# Substitutions in a nanobody against a DUF559 domain

The target is a DUF559 domain-containing protein from Gammaproteobacteria.

Target sequence: MTKIYNQKRTKSLRSQLRANMTDPERRLWRYLRKNQLGVKVRRQFGIGRYIVDFYCPAKRLVIEVDGDSHYTEEGMAYDQVRDQYMASLGICVMRFTNQQVMQEMEGVVDVIAAELKK

Starting nanobody, numbered sequentially along the chain: QVQLQESGGGLVQPGGSLRLSCAASGFTFSLYNMGWFRQAPGKEREFVAASESVYGRTNYADSVKGRFTISTDNAKNTVYLQMNSLNSGDTAVYYCAAGGVNPLVLNRPENVNYWGQGTQVTVSS

Predicted structure:
Amino acid sequence: MTKIYNQKRTKSLRSQLRANMTDPERRLWRYLRKNQLGVKVRRQFGIGRYIVDFYCPAKRLVIEVDGDSHYTEEGMAYDQVRDQYMASLGICVMRFTNQQVMQEMEGVVDVIAAELKK
Amino acid sequence: QVQLQESGGGLVQPGGSLRLSCAASGFTFSLYNMGWFRQAPGKEREFVAASESVYGRTNYADSVKGRFTISTDNAKNTVYLQMNSLNSGDTAVYYCAAGGVNPLVLNRPENVNYWGQGTQVTVSS
Repeated sequence: MTKIYNQKRTKSLRSQLRANMTDPERRLWRYLRKNQLGVKVRRQFGIGRYIVDFYCPAKRLVIEVDGDSHYTEEGMAYDQVRDQYMASLGICVMRFTNQQVMQEMEGVVDVIAAELKK
Repeated sequence: QVQLQESGGGLVQPGGSLRLSCAASGFTFSLYNMGWFRQAPGKEREFVAASESVYGRTNYADSVKGRFTISTDNAKNTVYLQMNSLNSGDTAVYYCAAGGVNPLVLNRPENVNYWGQGTQVTVSS
């Protein structure tokens, strides 16, 4: 059986990313952790070959914070391929910029909460 | 209170054009992806178009691709649908839609968070 979630091939990188989250990612995590929005959210979670910033298994929902050049800066074409892969697995993706997270957190949390309540 | 208010519907001849507008309030517009659905009498509500707020990526139903263009004006909190080369199959109530998920999956009604009340478009000679 092919394992899709948290494959061994990404284990070392997933651990490194959790230890070194960007500031926008850390700020958003403070609102997602400990089931604060009613469901469990995982951080730096493996799906296939990809590592996503946040994942809610119960809702099959990925949440990405873009603009971090270290992890996601391969352009719109790469993100489209990544998003198409997630859609093929029945996984929805939400995407925010660093600026939205840093400057509009209340709205970001509101739209995430609305998706998680579906 | 979230509100999505469509306008611009009406009666138009085959081959004609219309531009629909949807003014949004009650949420931070730039944080949502916007779309359009339509519903003809006796049919289920069907996807028309969606636009990603951050990167501007779009998704269109095959039946409207090349004829319809979705766009947004963040300063006015408004999404538009430019409809060209209209035919009788485009007759429907058109609904504005908003959701947090990307346009590849906003094409499903269950992924929509907020709906407008709809505006009638009628294509007849």

All structures and binding changes here are computed predictions, not laboratory measurements.

## Step 1: V54→A and V101→T

Q: What is the predicted binding consequence of V54→A in CDR2 with V101→T in CDR3, relative to the starting design, which serves as the template?

A: Decline. Binder position 54 only grazes the target either way. T101 keeps valine's contact with target C92 and adds E115, but the hydrogen bonds from binder Y55 to target D66 and binder N113 to target E115 disappear. A polar hydroxyl may suit the site beside C92 poorly, though neither substitution is tested alone.

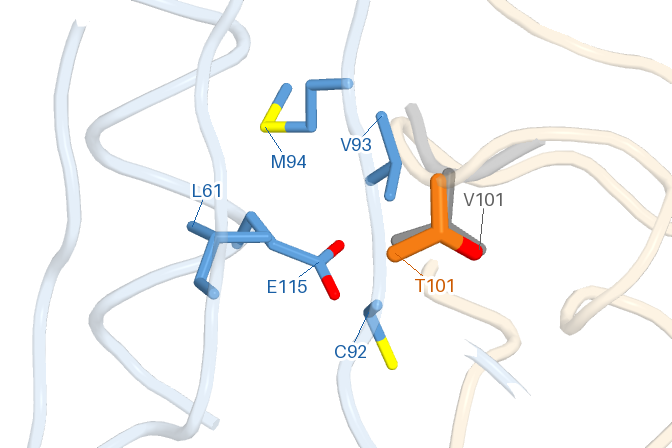
V101→T near target C92 and E115, with the old side chain gray, the new one orange and target residues blue. The close-ups each come from a single predicted structure, whose polar contacts are dashed; the description keeps to bonds found in a majority of the models.

## Step 2: Y32→M and E110→D

Q: Would a variant with Y32→M in CDR1 and E110→D in CDR3 be preferred over the template for engaging the target?

A: No; neither is predicted to bind better, so the template stays. Methionine rests against target V111 as tyrosine does, and either acid at binder position 110 only brushes target K118. The V111 contact apparently does not require an aromatic ring.

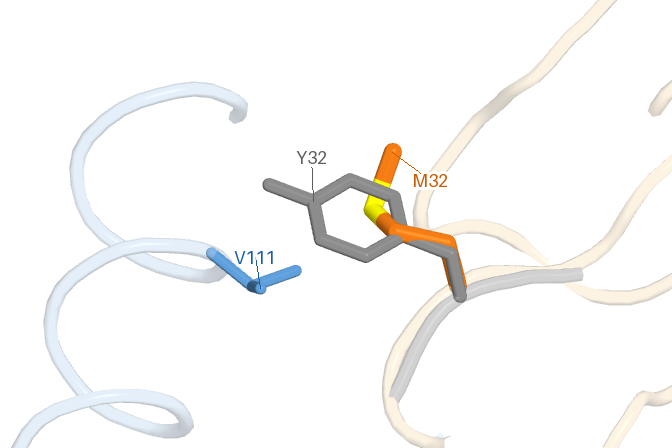
Y32→M beside target V111.

## Step 3: L31→Y

Q: Is the CDR1 variant L31→Y worth synthesizing if the goal is tighter binding?

A: No, it is predicted to bind far worse. Binder L31 nestles among target F96, Q100, G107 and V108. Tyrosine reaches target V111 and hydrogen bonds to E104, but gives up F96 and V108. The ring is probably too large for this hydrophobic recess, and the new polar contacts do not seem to compensate.

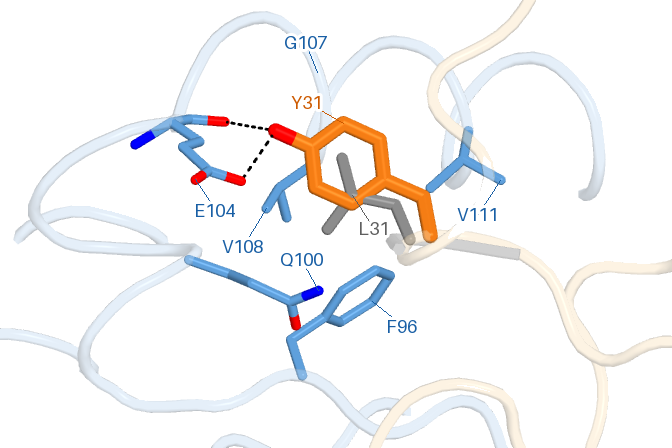
L31→Y among target F96, Q100, E104, G107, V108 and V111.

## Step 4: Y55→R

Q: Does the CDR2 variant Y55→R retain, exceed or fall short of the template's predicted binding?

A: It exceeds it and becomes the new template. Binder Y55 hydrogen bonds to target D66 and lies against R95. Arginine forms salt bridges with target D66 and D79, bonds to the H70 backbone, and lies along Y71 and M76. A long, positive side chain appears to suit this acidic patch, even with target R95 nearby.

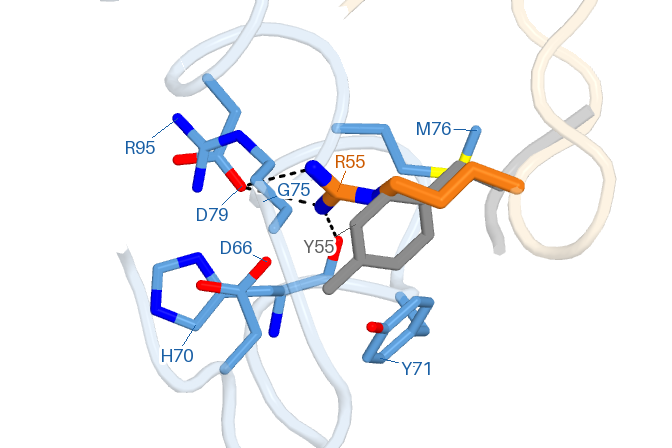
Y55→R with target D66, H70, Y71, M76, D79 and R95.

## Step 5: S30→N, V101→L and L104→V

Q: If we swap in S30→N in CDR1 with V101→L and L104→V in CDR3, does the binder hold the target any differently?

A: Yes, its predicted hold weakens, and the template stays. Binder N30 preserves the backbone hydrogen bond to target Q100, and L101 meets target C92 and E115 as valine does. Shortening binder position 104 keeps target Q84 but loses D83. That lost reach may matter, but the substitutions cannot be judged separately.

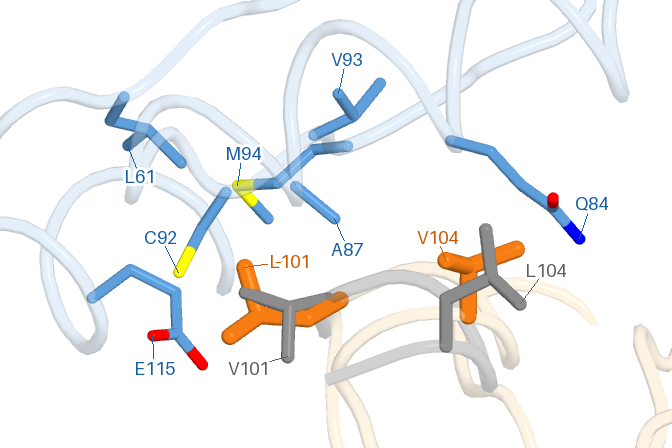
V101→L and L104→V near target Q84, A87, C92 and E115.

## Step 6: L31→P and Y32→R

Q: What do L31→P and Y32→R in CDR1 do to predicted binding against the template?

A: Decline. The binder adopts a different pose in which neither new residue keeps a steady contact. Binder L31's fit against target F96 and V108 is gone, as is Y32's against V111. Proline constrains the backbone and arginine brings charge to a nonpolar surface, so either could be responsible.

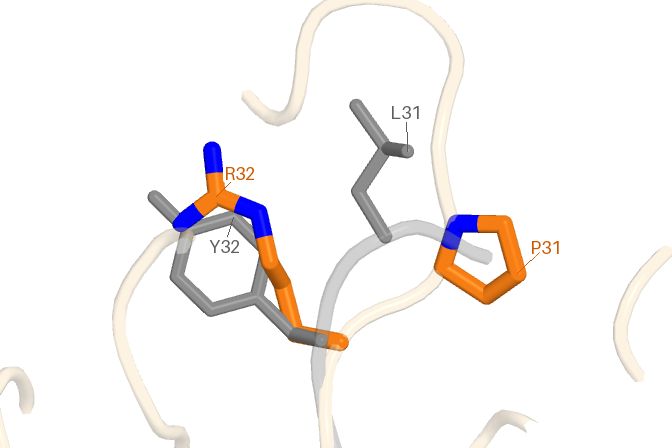
L31→P and Y32→R, with the old binder laid onto the new pose and no target residue close enough to draw.

## Step 7: G100→I, N102→L and N111→V

Q: Would the CDR3 variant with G100→I, N102→L and N111→V be preferred over the template?

A: No; predicted binding is about equal, and the template stays. Binder I100 presses against target M94, V111 and E115, which glycine only skims. L102 keeps the backbone pairing with target V93 and adds contact with D83 and R95. However, binder position 111 loses its backbone hydrogen bond to target K118, and binder R55 lets go of H70 and Y71. Gains and losses may cancel.

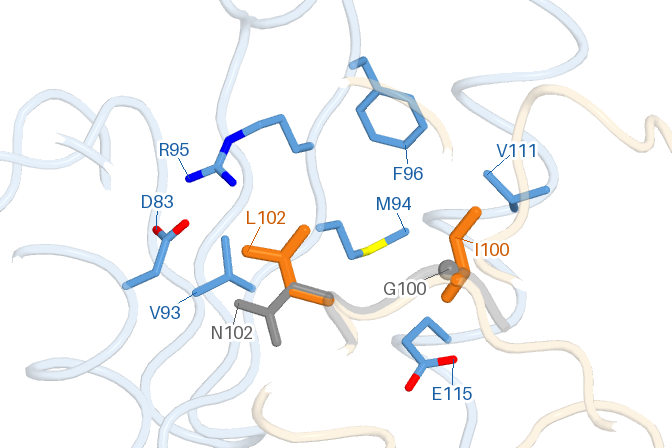
G100→I and N102→L near target D83, V93, M94, R95, V111 and E115.

## Step 8: S30→R, V54→H and R55→D

Q: For tighter binding, is it worth making S30→R in CDR1 with V54→H and R55→D in CDR2?

A: No, predicted binding is far worse than the template's. The pose shifts, binder R30 lacks serine's backbone bond to target Q100, and H54 settles against target Y71. Binder D55 makes no lasting contact where arginine bridges target D66 and D79. Repulsion between acids is a plausible cause, although it is not isolated here.

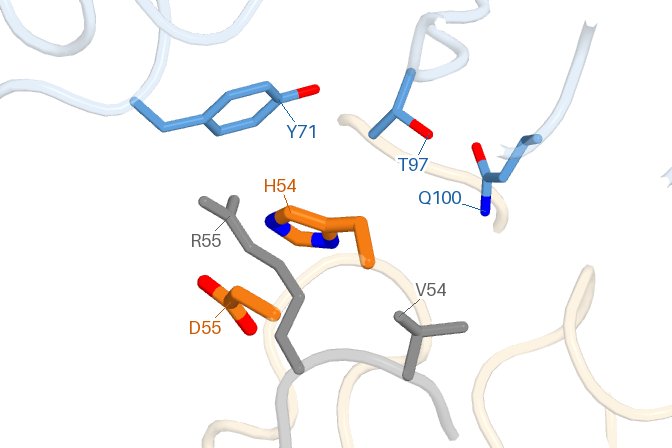
R55→D and V54→H near target Y71, T97 and Q100, with the old binder laid onto the new pose.

## Step 9: T28→R, V101→G and N113→D

Q: With T28→R in CDR1 and V101→G and N113→D in CDR3, is the template's predicted binding retained, exceeded or missed?

A: It is missed by a wide margin. No reliable complex emerges, so only the old contacts offer clues. Binder T28 lies at the fringe near target E104, V101 covers target C92, and N113 hydrogen bonds to target E115. Glycine removes a hydrophobic side chain, while aspartate could repel E115; both may contribute.

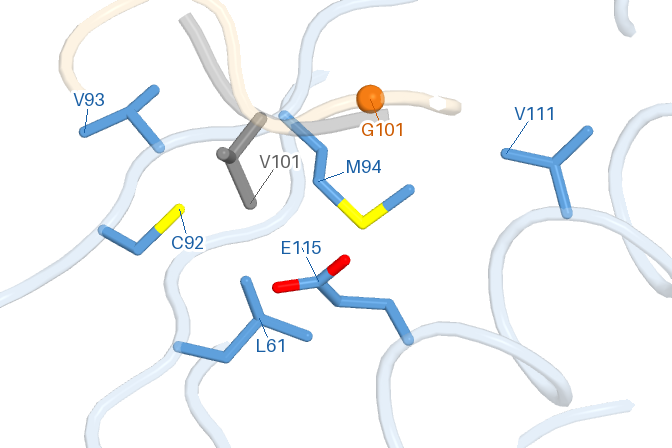
V101→G with target L61, C92, V93, M94 and E115.

## Step 10: L31→N and R55→H

Q: If we put L31→N in CDR1 and R55→H in CDR2, does the binder hold on differently from the template?

A: Yes, its predicted hold is far weaker. The binder cannot be placed with confidence. Asparagine replaces the leucine that meets hydrophobic target F96 and V108. Histidine, shorter than arginine and mostly neutral, is unlikely to reproduce the salt bridges to target D66 and D79. Their shares of the loss are unknown.

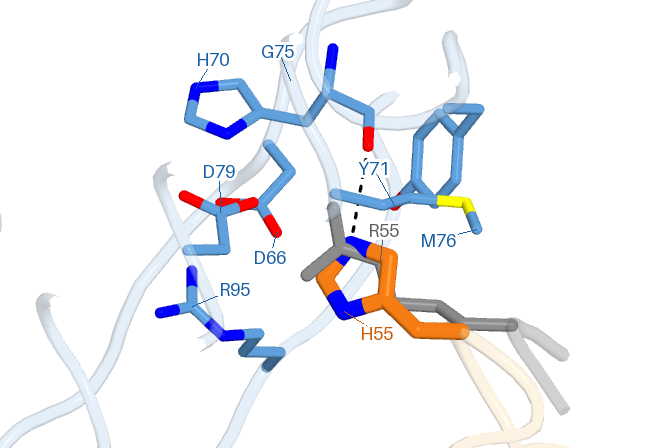
R55→H with target D66, H70, Y71 and D79.

## Step 11: T28→V

Q: What is the predicted binding consequence of T28→V in CDR1?

A: None. Threonine and valine are similar in shape, and both make only glancing contact with target E104. The threonine hydroxyl seems to contribute little here, and the template is kept.

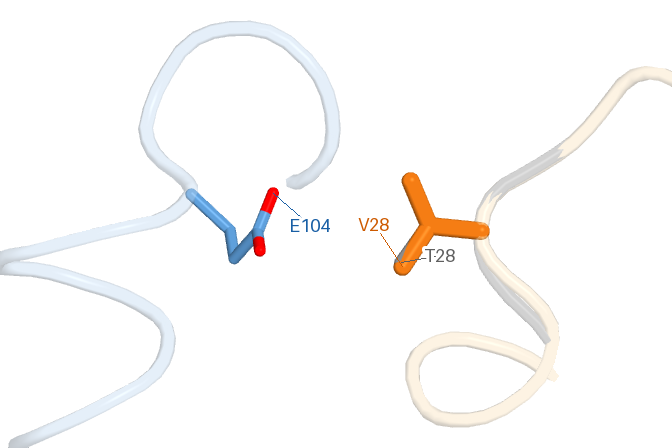
T28→V beside target E104.

## Step 12: R55→I

Q: Would the CDR2 variant R55→I be preferred over the template?

A: No, the template is predicted to bind far better. This substitution alone leaves the complex without a dependable structure. Isoleucine offers target D66 and D79 neither arginine's charge nor the hydrogen-bonding tip of the original tyrosine, which suggests that this patch needs a long side chain with a polar end.

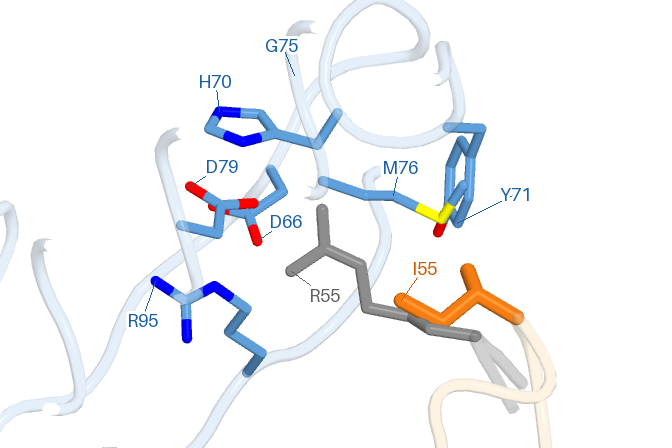
R55→I with target D66, Y71, M76 and D79.

## Step 13: T28→S and R57→M

Q: Is T28→S in CDR1 with R57→M in CDR2 worth synthesizing for tighter binding?

A: Yes, it is predicted to bind better and becomes the template. Binder S28 hydrogen bonds to target E104, which threonine only approaches. Binder R57 bonds to target Q80 and D83 but sits near the positive R95; methionine lies against Q80 and D83 without that repulsion. Binder R55 now bridges to D83 in place of D66. The new bond or the relief of crowded positive charge could explain the gain.

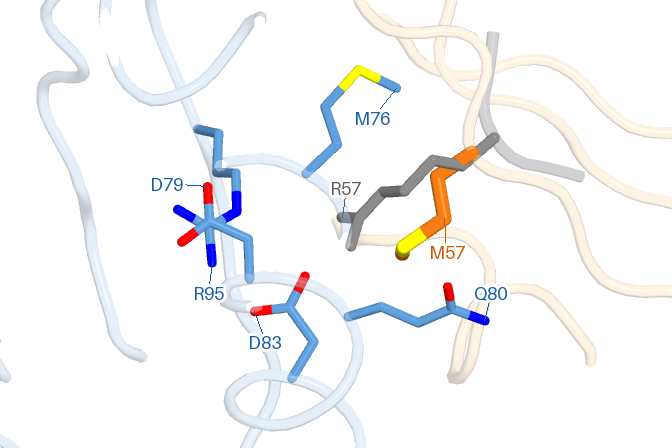
R57→M with target M76, D79, Q80, D83 and R95.

## Step 14: Y32→L, N102→F and V112→F

Q: Does Y32→L in CDR1, with N102→F and V112→F in CDR3, retain, exceed or fall short of the template's predicted binding?

A: It falls short, and the template stays. Binder L32 still meets target V111, and position 112 remains marginal near target K118. Binder F102 keeps the backbone pairing with target V93 but lacks asparagine's additional hydrogen bond to it. Binder S30 also loses a bond to target Q100. These losses may contribute, but no substitution is singled out.

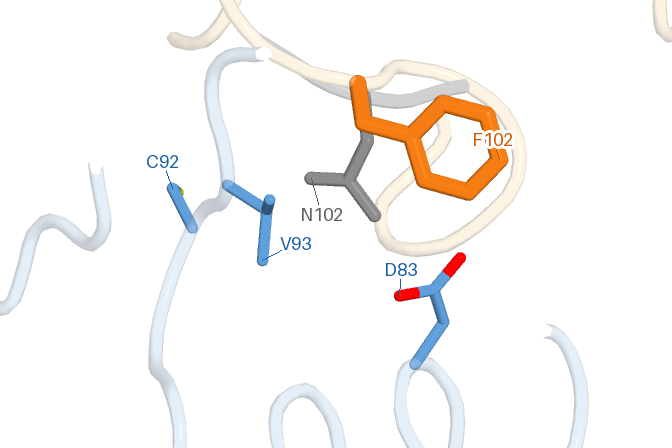
N102→F with target D83, C92 and V93.

## Step 15: V101→I

Q: If we swap in V101→I in CDR3, does the binder hold the target any differently?

A: Yes, its predicted hold loosens, so the template is unchanged. Isoleucine touches target C92 and E115 just as valine does. Binder N113 regains its hydrogen bond to E115, while S30 and N102 each lose one, to target Q100 and V93 respectively. The extra bulk may nudge the loop, but the contacts give no clear explanation.

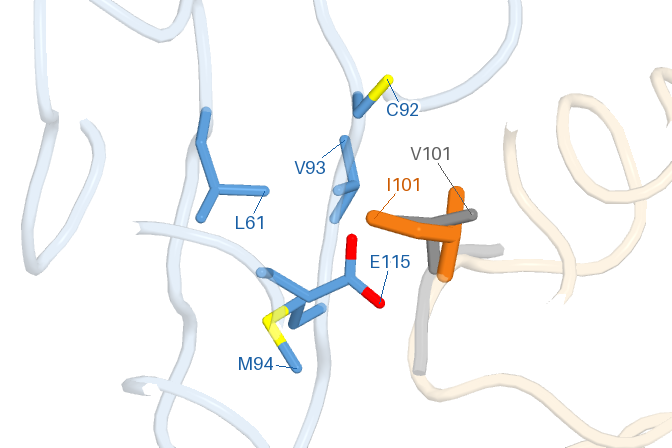
V101→I near target L61, C92, M94 and E115.

## Step 16: V101→I, P103→Y and V105→G

Q: What do V101→I, P103→Y and V105→G in CDR3 do to predicted binding?

A: Improvement. This variant becomes the template. Binder I101 keeps target C92 and E115, Y103 leans on target D83 where proline has no steady contact, and G105 gives up valine's contact with C92. Since V101→I alone is unfavorable, the gain presumably depends on one or both companions. They may let the loop relax around the larger isoleucine.

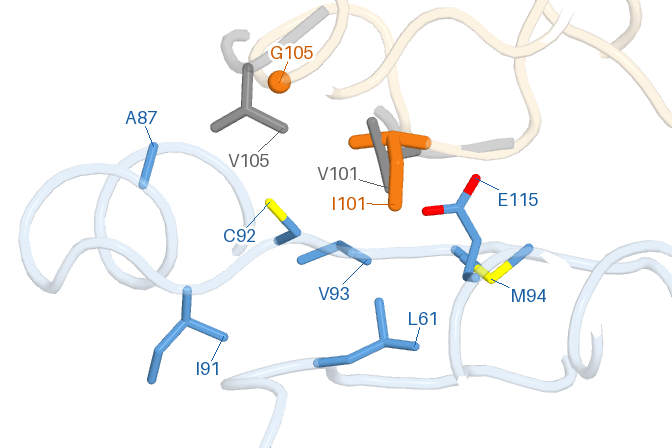
V101→I and V105→G near target L61, A87, C92 and E115.

## Step 17: R55→F and Y103→K

Q: Would R55→F in CDR2 with Y103→K in CDR3 be preferred over the template?

A: No, the template is predicted to bind far better. The variant yields no trustworthy binding arrangement. Phenylalanine cannot make binder R55's salt bridges with target D79 and D83, and lysine replaces the ring that rests on D83. The loss is consistent with step 12, though lysine's part is unresolved.

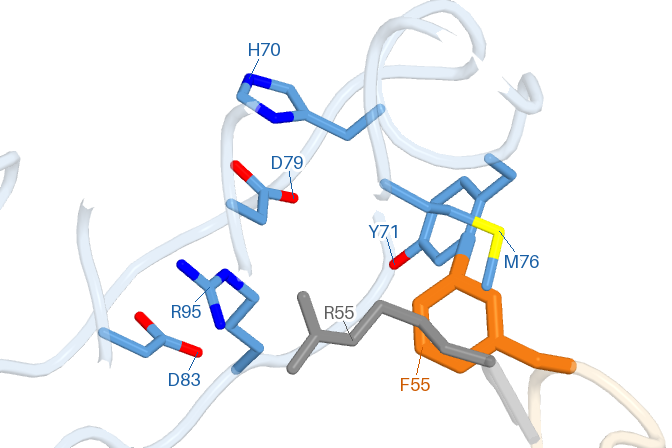
R55→F with target M76, D79, D83 and R95.

## Step 18: I101→G

Q: Is the CDR3 variant I101→G worth making for tighter binding?

A: No, it is predicted to bind far worse than the template. Glycine only skims target C92 and E115, against which isoleucine sits firmly. Binder Y103 also loses target D83, L104 loses A87, and E110 loses its backbone bond to K118. The side chain at binder position 101 therefore seems to anchor much of the loop.

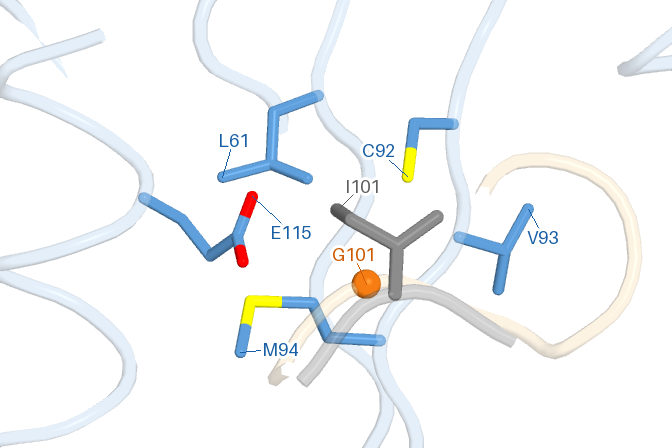
I101→G with target C92, V93, M94 and E115.

## The resulting design

The best design is the step 16 template, carrying T28→S, Y55→R, R57→M, V101→I, P103→Y and V105→G. It is predicted to bind far better than the starting nanobody, and its modelled interface is confident.

Final sequence: QVQLQESGGGLVQPGGSLRLSCAASGFSFSLYNMGWFRQAPGKEREFVAASESVRGMTNYADSVKGRFTISTDNAKNTVYLQMNSLNSGDTAVYYCAAGGINYLGLNRPENVNYWGQGTQVTVSS

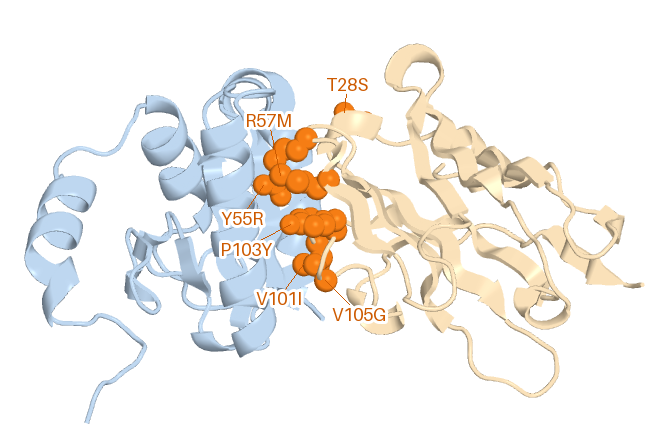
The whole final complex, with the target pale blue, the binder pale orange and side chains that differ from the start as orange spheres.

## What this target wants from a binder

In CDR1, the predictions favor leucine at binder position 31, against target F96, Q100 and G107, with a largely nonpolar side chain at 32 covering target V111. In CDR2, they favor arginine at 55, paired with target D79 and D83. Uncharged methionine at 57 is favored together with serine at 28, which bonds to target E104.

In CDR3, they favor a branched hydrophobic residue at binder position 101 against target C92: valine in the original loop, or isoleucine when accompanied by Y103 and G105. The best design also keeps N102's backbone pairing with target V93 and L104 against target D83, Q84 and A87.

The predictions argue most directly against tyrosine at binder position 31, isoleucine at 55 and glycine at 101. Every other replacement of L31 or R55 also fares poorly, though only in combination with further substitutions. Extra hydrogen bonds or hydrophobic contacts bring no predicted gain in the variants that give up established ones to make them.